The target is a WecB/TagA/CpsF family glycosyl transferase from Pseudomonadota.

Target sequence: MVEPLDPLTRFENSPKRRVGDVDVDCVSRADLVAWCAADIAAARHPPRLVMDLNGHALSLARRDPAYRACLAAADIVHADGGFLVTLSRHRAGPAIPERSATTDMIHDFARAFSDGTGSFYLLGGPEEINAACARELRRRYPGLAIAGRRHGFFGHEDEHGIIDHINRSGADIVWIGLGKPREQAIARRWRDRLTARWVITCGGCFNYVTGHYRRAPGWMQRANLEWLHRLCTDPRRLARRYAVTSPHALWIALHG

Starting minibinder sequence: MKKPTPEQDKRFKELMSKKAGLNKRNERLGFDAPYKGTPEDFEKLAKEFEELYKEIEEFWKKVL

Backbone model:
């Protein structure tokens, strides 16, 4: 349950640590929920930009100055990659308390806002996956308000209409599942034009909510091996990314 | 950081209840195409959200 009158509590100065070229917030999944609840309760403006960091993102930030600038503009960068958590525990500086995968966060947030006080807008994915994700969230969390949704196949000419649709929906939380780097660029570019309280980049999250992609077994998640499970279950799509980015990401994190 | 008065707590809960109601009405009217709401329905809803936002802003001015 959300704290009713404590909207600007301890989160404005949450600990951060540097990982490669990116500052990462050392926050738990519960911290993220509580922070969002506070911002919603306070009717915060402009929206807080919340961006996920995994090995792919870290590698991309080294190679792409524009992408790195998007992460630098974020209000919150959280650890979606399990190796980031493990590495933080074995190096100096504040430890990242746990992995905050967007595929877990969307359920954390949906559960927390099952009282209807925080509404979702789902942007991204193919129409079928987007619609199925919305239906599954409503089924699991009947009190959650989903203010709107939109598939991710659009060009620059569509952006004004989509922004208008999001704003008219009154959504508190916009989930942008368009993939890296596109989702971060759009989140940064749209921030000042959106009336939502939080804008969260979440990659392929909607595919996992629907069961289109399967999550790793619990023991693999606890051992920070979900990246390996993804490789084994969809190897053609992911193999080049993990083979190239995971060693590069580890190198960046270690030598930073 | 002060504990809220009973009156402040009651008012905050009323505002959040109004918010939840508006969120569910908005979902009912506009979740999927074809939308159940008319343009007039959405205009009325937008005005109600705007009024609620003003009430929330005024609430925080008194509390903070």

All structures and binding outcomes described here come from computation, and none has been measured.

## Mutant 1: F12W, N23L, W60N

Combining F12W, N23L and W60N in the starting binder is predicted to be damaging. Originally, F12 in helix 1 rests against target A41, N23 hydrogen-bonds to the backbone of target G116, and W60 in helix 2 covers target L5, P7, A41 and A42 while bonding to the A41 backbone. The mutant cannot be placed reliably. Losing the N23 amide or the W60 ring could be costly, but the three effects cannot be separated.

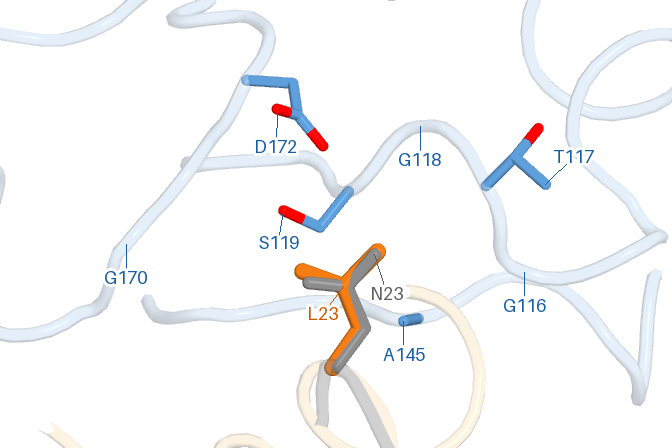
N23L laid onto the starting pose, with the old side chain gray, the new one orange, and target residues including G116, S119 and D172 blue. Only one of the repeated predictions is pictured each time, with dashes for its possible hydrogen bonds; some don't hold up in repeat predictions, and the text doesn't count them.

## Mutant 2: D32G

With D32G, predicted affinity is lower than for the starting design, which remains the current lead. This binder loop residue has no steady target partner, and the mutant's placement is uncertain, so contacts do not explain the result. Glycine may make the loop too flexible.

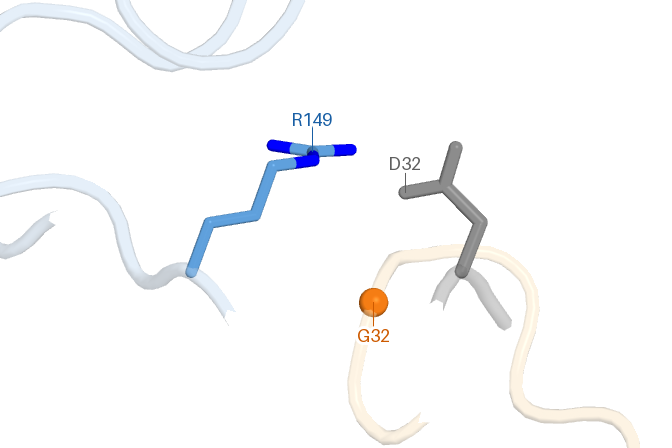
D32G, shown with target R149.

## Mutant 3: F12L

F12L comes out far ahead in the prediction and becomes the current lead. Where phenylalanine lies against target A41, leucine only grazes it, and binder A20, farther along helix 1, gains contact with target T117. A smaller hydrophobic side chain may let the helix settle better against the target loop.

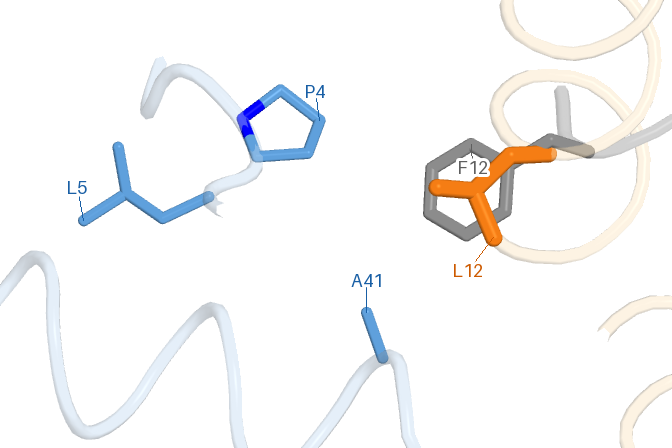
F12L beside target P4, L5 and A41.

## Mutant 4: M16V

M16V is predicted to be severely damaging and is dropped. The helix 1 methionine reaches target A41, whereas the valine mutant has no dependable binding geometry. Valine is shorter and branches next to the backbone, so it probably both reaches less well and suits the helix less.

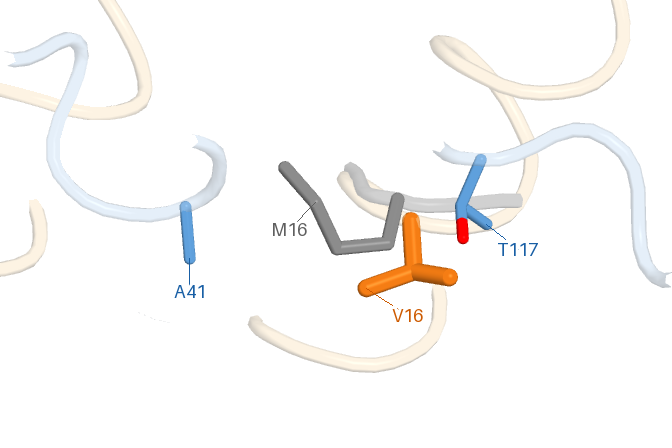
M16V with target A41 and T117.

## Mutant 5: I56M

I56M, in helix 2, comes out behind the current lead in the prediction. Isoleucine only brushes target A41 and A43; methionine sits more firmly against A41, and binder M16 picks up target T117. These added contacts do not account for the decline, and isoleucine stays.

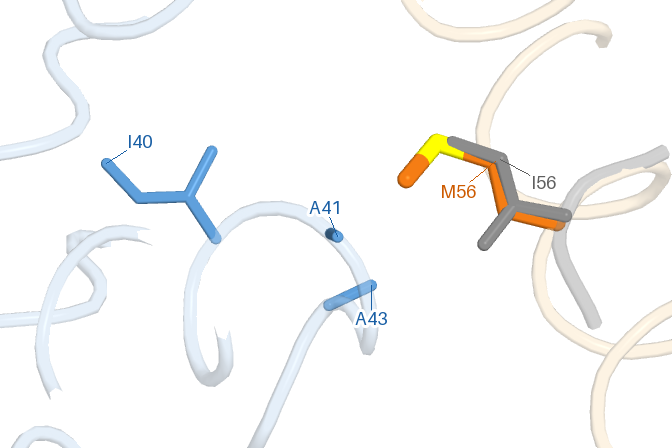
I56M near target I40, A41 and A43.

## Mutant 6: P4L, D9L, Y53R

Together, P4L, D9L and Y53R are predicted to be advantageous, and all three carry forward. Binder positions 4 and 9 have no steady target contact before or after. In helix 2, position 53 trades target A43 for R197, bringing two positive charges close, which would ordinarily be unfavorable.

Elsewhere, binder N26 gains a hydrogen bond to the target A147 backbone and contact with S169, binder F31 reaches target R135, and binder D32 loses a salt bridge it has with target R149 in the preceding lead. The helix 1 gains may outweigh the costs, though no single substitution can be credited.

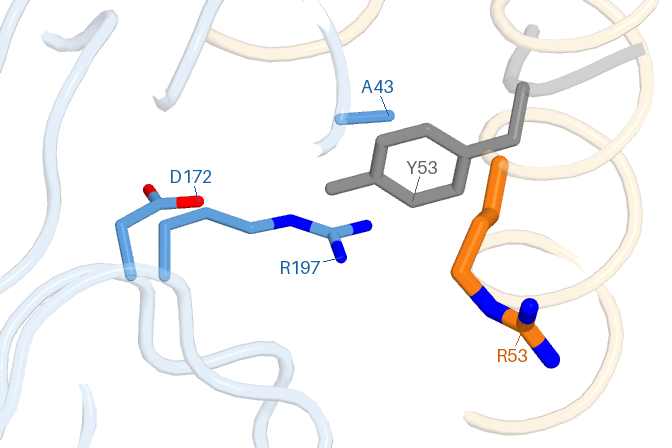
Y53R with target A43, D172 and R197.

## Mutant 7: N23F, F31K, F42E

Predicted affinity is much lower with N23F, F31K and F42E, and none is kept. In the current lead, N23 bonds to the target G116 backbone, F31 lies against target A134, R135, R138 and I146, and F42 has no persistent target partner. No trustworthy complex emerges for the mutant. Removing the amide and exchanging a ring for a positive charge near arginines are both plausible causes.

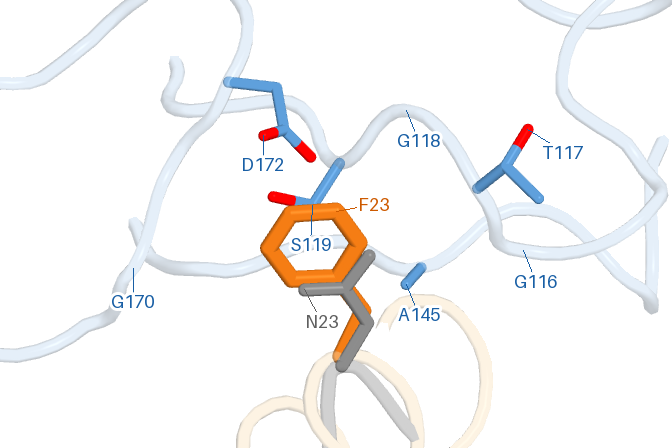
N23F laid onto the lead's pose, near target G116, S119 and D172.

## Mutant 8: G30E, R53P

The pair G30E and R53P comes out ahead in the prediction and gives the new current lead. Glycine 30 has no steady contact, while glutamate skims target A147 and H165. Proline 53 makes only glancing contact with target A43 and R197. Binder D32 gains a salt bridge to target R138, and binder F31 leaves target A134 and R135 for G148.

Relief of the repulsion with target R197 may help, despite proline's usual cost in a helix, but the two substitutions are not tested separately.

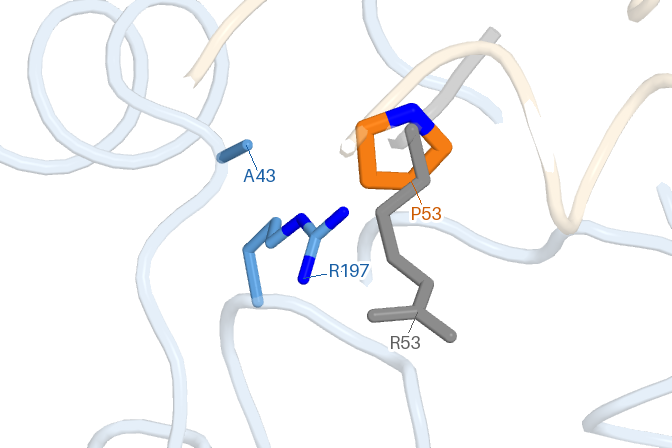
R53P beside target A43 and R197.

## Mutant 9: N23Y, E27D

N23Y with E27D is predicted to be highly damaging, so the current lead stands. Its N23 hydrogen-bonds to target D172 and the G116 backbone, while its E27 forms a salt bridge with target R138 and bonds to the I146 backbone. The mutant's position is unresolved. Tyrosine may be too bulky for the first site, and aspartate too short to span the second.

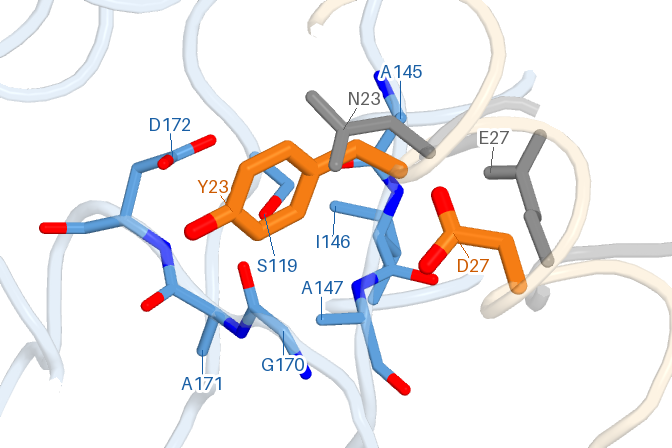
N23Y and E27D laid onto the lead's pose, with target residues including S119, I146 and D172.

## Mutant 10: E30D

E30D falls far behind in the prediction, and glutamate is retained. Aspartate gives up the light contact with target A147 and H165. Along helix 1, K19 loses its packing against target D172, N23 its hydrogen bond to D172, and K24 its bond to the target L144 backbone, although N26 gains one to the target S169 backbone. So marginal a contact at position 30 hardly explains this; aspartate's poorer helix-forming tendency may disturb the whole binding face.

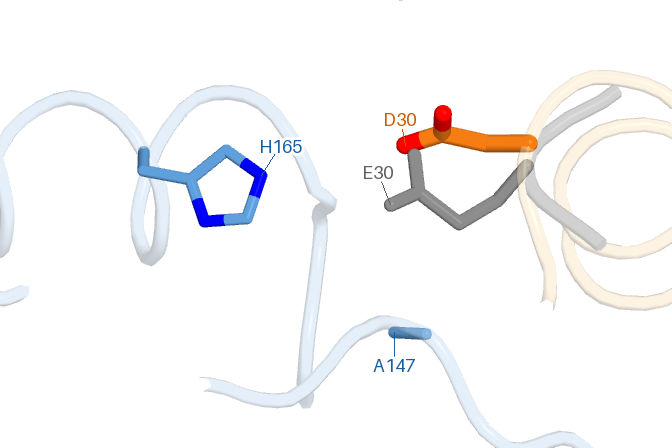
E30D with target A147 and H165.

## Mutant 11: F49S

F49S lowers predicted affinity and is not kept. The helix 2 ring covers target S169 and G170, while serine makes no lasting contact. Binder N26 also lets go of target A147 and S169, and binder K19 loses packing with target D172. New contacts from binder E27 and E30 apparently cannot make up for the missing hydrophobic bulk.

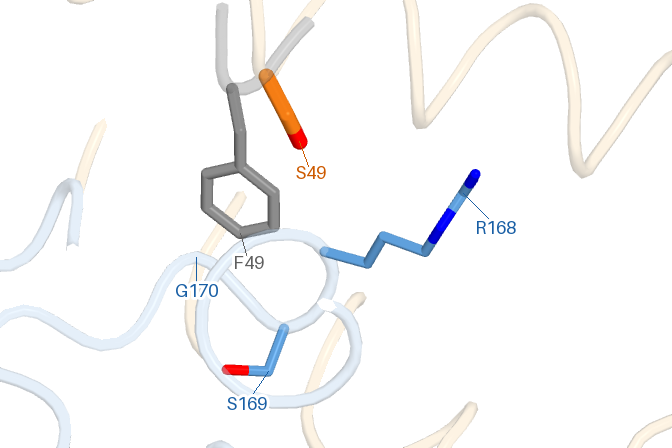
F49S near target R168, S169 and G170.

## Mutant 12: M16L

M16L is predicted to be tolerated, with essentially no change, and the current lead keeps methionine. Both side chains rest against target A41. Set beside the valine result, this suggests that the position needs a helix-friendly hydrophobic residue with enough reach, and that the sulfur is dispensable.

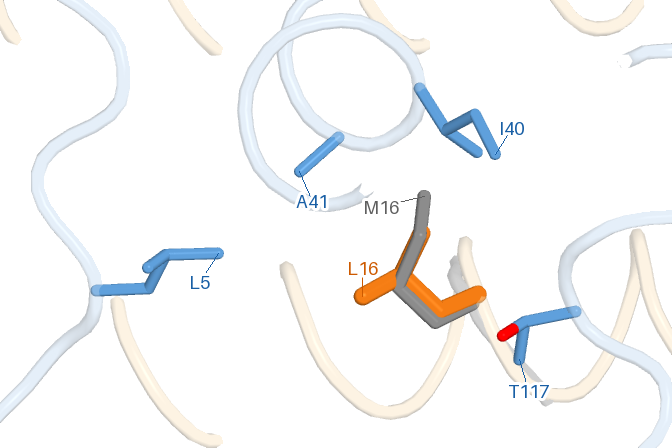
M16L among target L5, I40, A41 and T117.

## Mutant 13: K19L, E27D

With K19L and E27D, predicted affinity is far lower than for the current lead. Binder K19 lies along target I40 and T117 and ends in a salt bridge to D172, which leucine cannot form. E27D again shortens the side chain that joins target R138 and I146. The mutant has no convincing docked arrangement, and either substitution could be responsible.

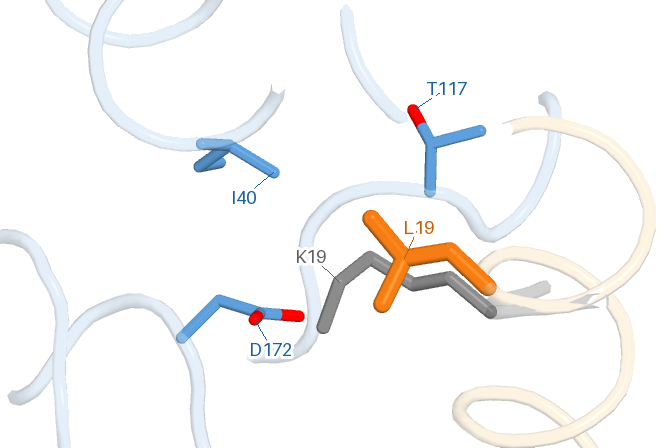
K19L laid onto the lead's pose, with target I40, T117 and D172.

## Mutant 14: F31S

On its own, F31S is predicted to be strongly damaging, and phenylalanine stays. From the end of helix 1, the ring spreads across target R138, I146, G148 and R149. Serine keeps only R149, adding a hydrogen bond to its backbone. Among other shifts, binder K24 and N26 lose bonds to the backbone of target P142 and A147, respectively. A small polar group seems a poor replacement for this broad nonpolar surface.

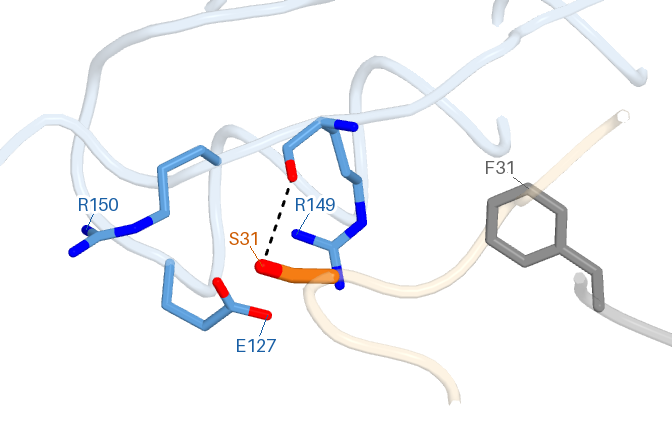
F31S with target E127, R149 and R150, the lead laid onto the mutant's pose.

## Mutant 15: K19N, N23F, K24E

K19N, N23F and K24E together come out far behind the current lead in the prediction. Binder K19 and N23 normally share target D172, and binder K24 donates hydrogen bonds to the backbone of target P142 and L144. Asparagine lacks lysine's charge, and neither phenylalanine nor a charged glutamate offers a side-chain donor. That chemistry could explain why the mutant cannot be located with confidence, without singling out a position.

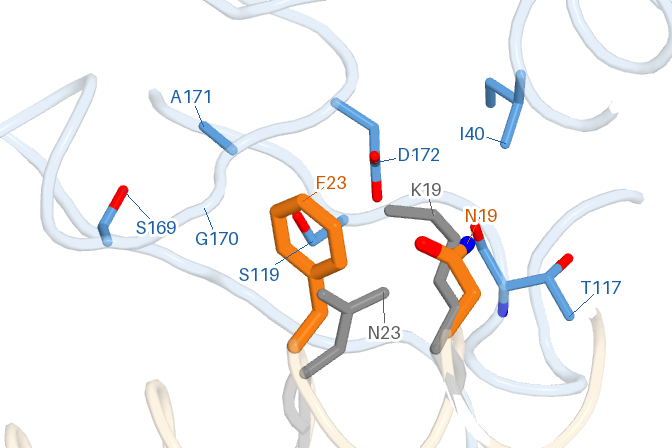
N23F and K19N laid onto the lead's pose, near target I40, T117, S119 and D172.

## Mutant 16: K24I, N26R, F31Y

The combination of K24I, N26R and F31Y has much lower predicted affinity and is set aside. The modelled binder sits differently: I24 meets target R29 and D108, R26 lies near the like-charged target R111, and Y31 has no stable partner. The backbone bonds made by binder K24 and N26 are gone, as is the F31 packing. With everything displaced, this says little about tyrosine alone.

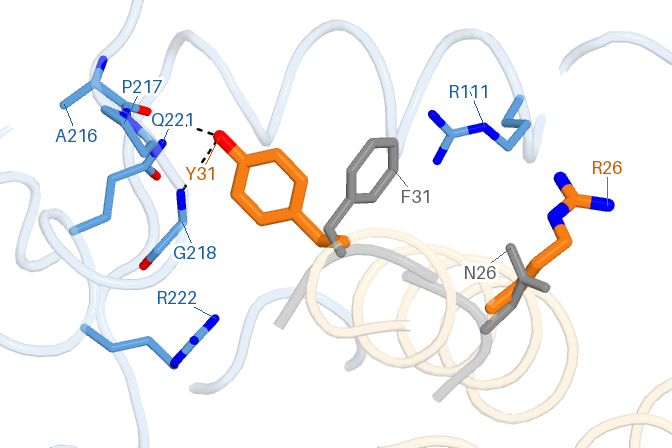
F31Y and N26R with target residues including R111, P217 and Q221, the lead laid onto the mutant's pose.

## Mutant 17: F49I

F49I comes out level in the prediction, leaving the current lead unchanged. Isoleucine covers target S169 and G170 as phenylalanine does, and binder E30 gains a hydrogen bond to target H165. Given the serine result, hydrophobic bulk appears to matter here more than aromaticity.

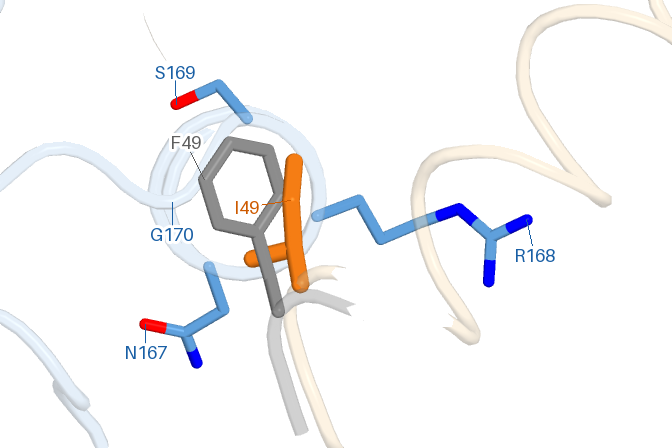
F49I beside target N167, R168, S169 and G170.

## The resulting design

The best design overall is mutant 8, which comes out far ahead of the start in the prediction and has a confidently modelled interface. It carries P4L, D9L, F12L, G30E and Y53P.

Final sequence: MKKLTPEQLKRLKELMSKKAGLNKRNERLEFDAPYKGTPEDFEKLAKEFEELPKEIEEFWKKVL

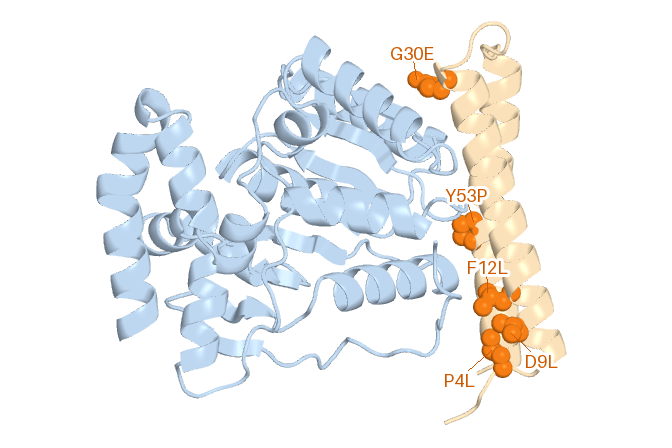
The final complex, with the target pale blue, the binder pale orange and side chains that differ from the start as orange spheres.

## What this target wants

The predictions favor a polar face on binder helix 1 that satisfies exposed target backbone and nearby charges. K19 pairs with target D172, N23 bridges target G116 and D172, K24 bonds to target P142 and L144, N26 to target A147, and E27 engages target R138 and I146. These positions are only changed in combination, so the evidence supports the set more firmly than any member. Just beyond them, the predictions prefer glutamate to aspartate at 30, a broad ring to serine at 31, and aspartate to glycine at 32.

Hydrophobic side chains complete the modelled interface: methionine or leucine at binder position 16 against target A41, phenylalanine or isoleucine at 49 over target S169 and G170, and binder I56 and W60 around target A42. The clearest single gain comes from leucine in place of phenylalanine at 12. Binder E43 also forms a salt bridge with target R168, though its importance is untested.

The predictions argue against bulky replacements for N23, shortened acidic side chains on helix 1, valine at 16, methionine at 56 and serine at the broad packing positions. More tentatively, they favor keeping positive charge at binder position 53 away from target R197.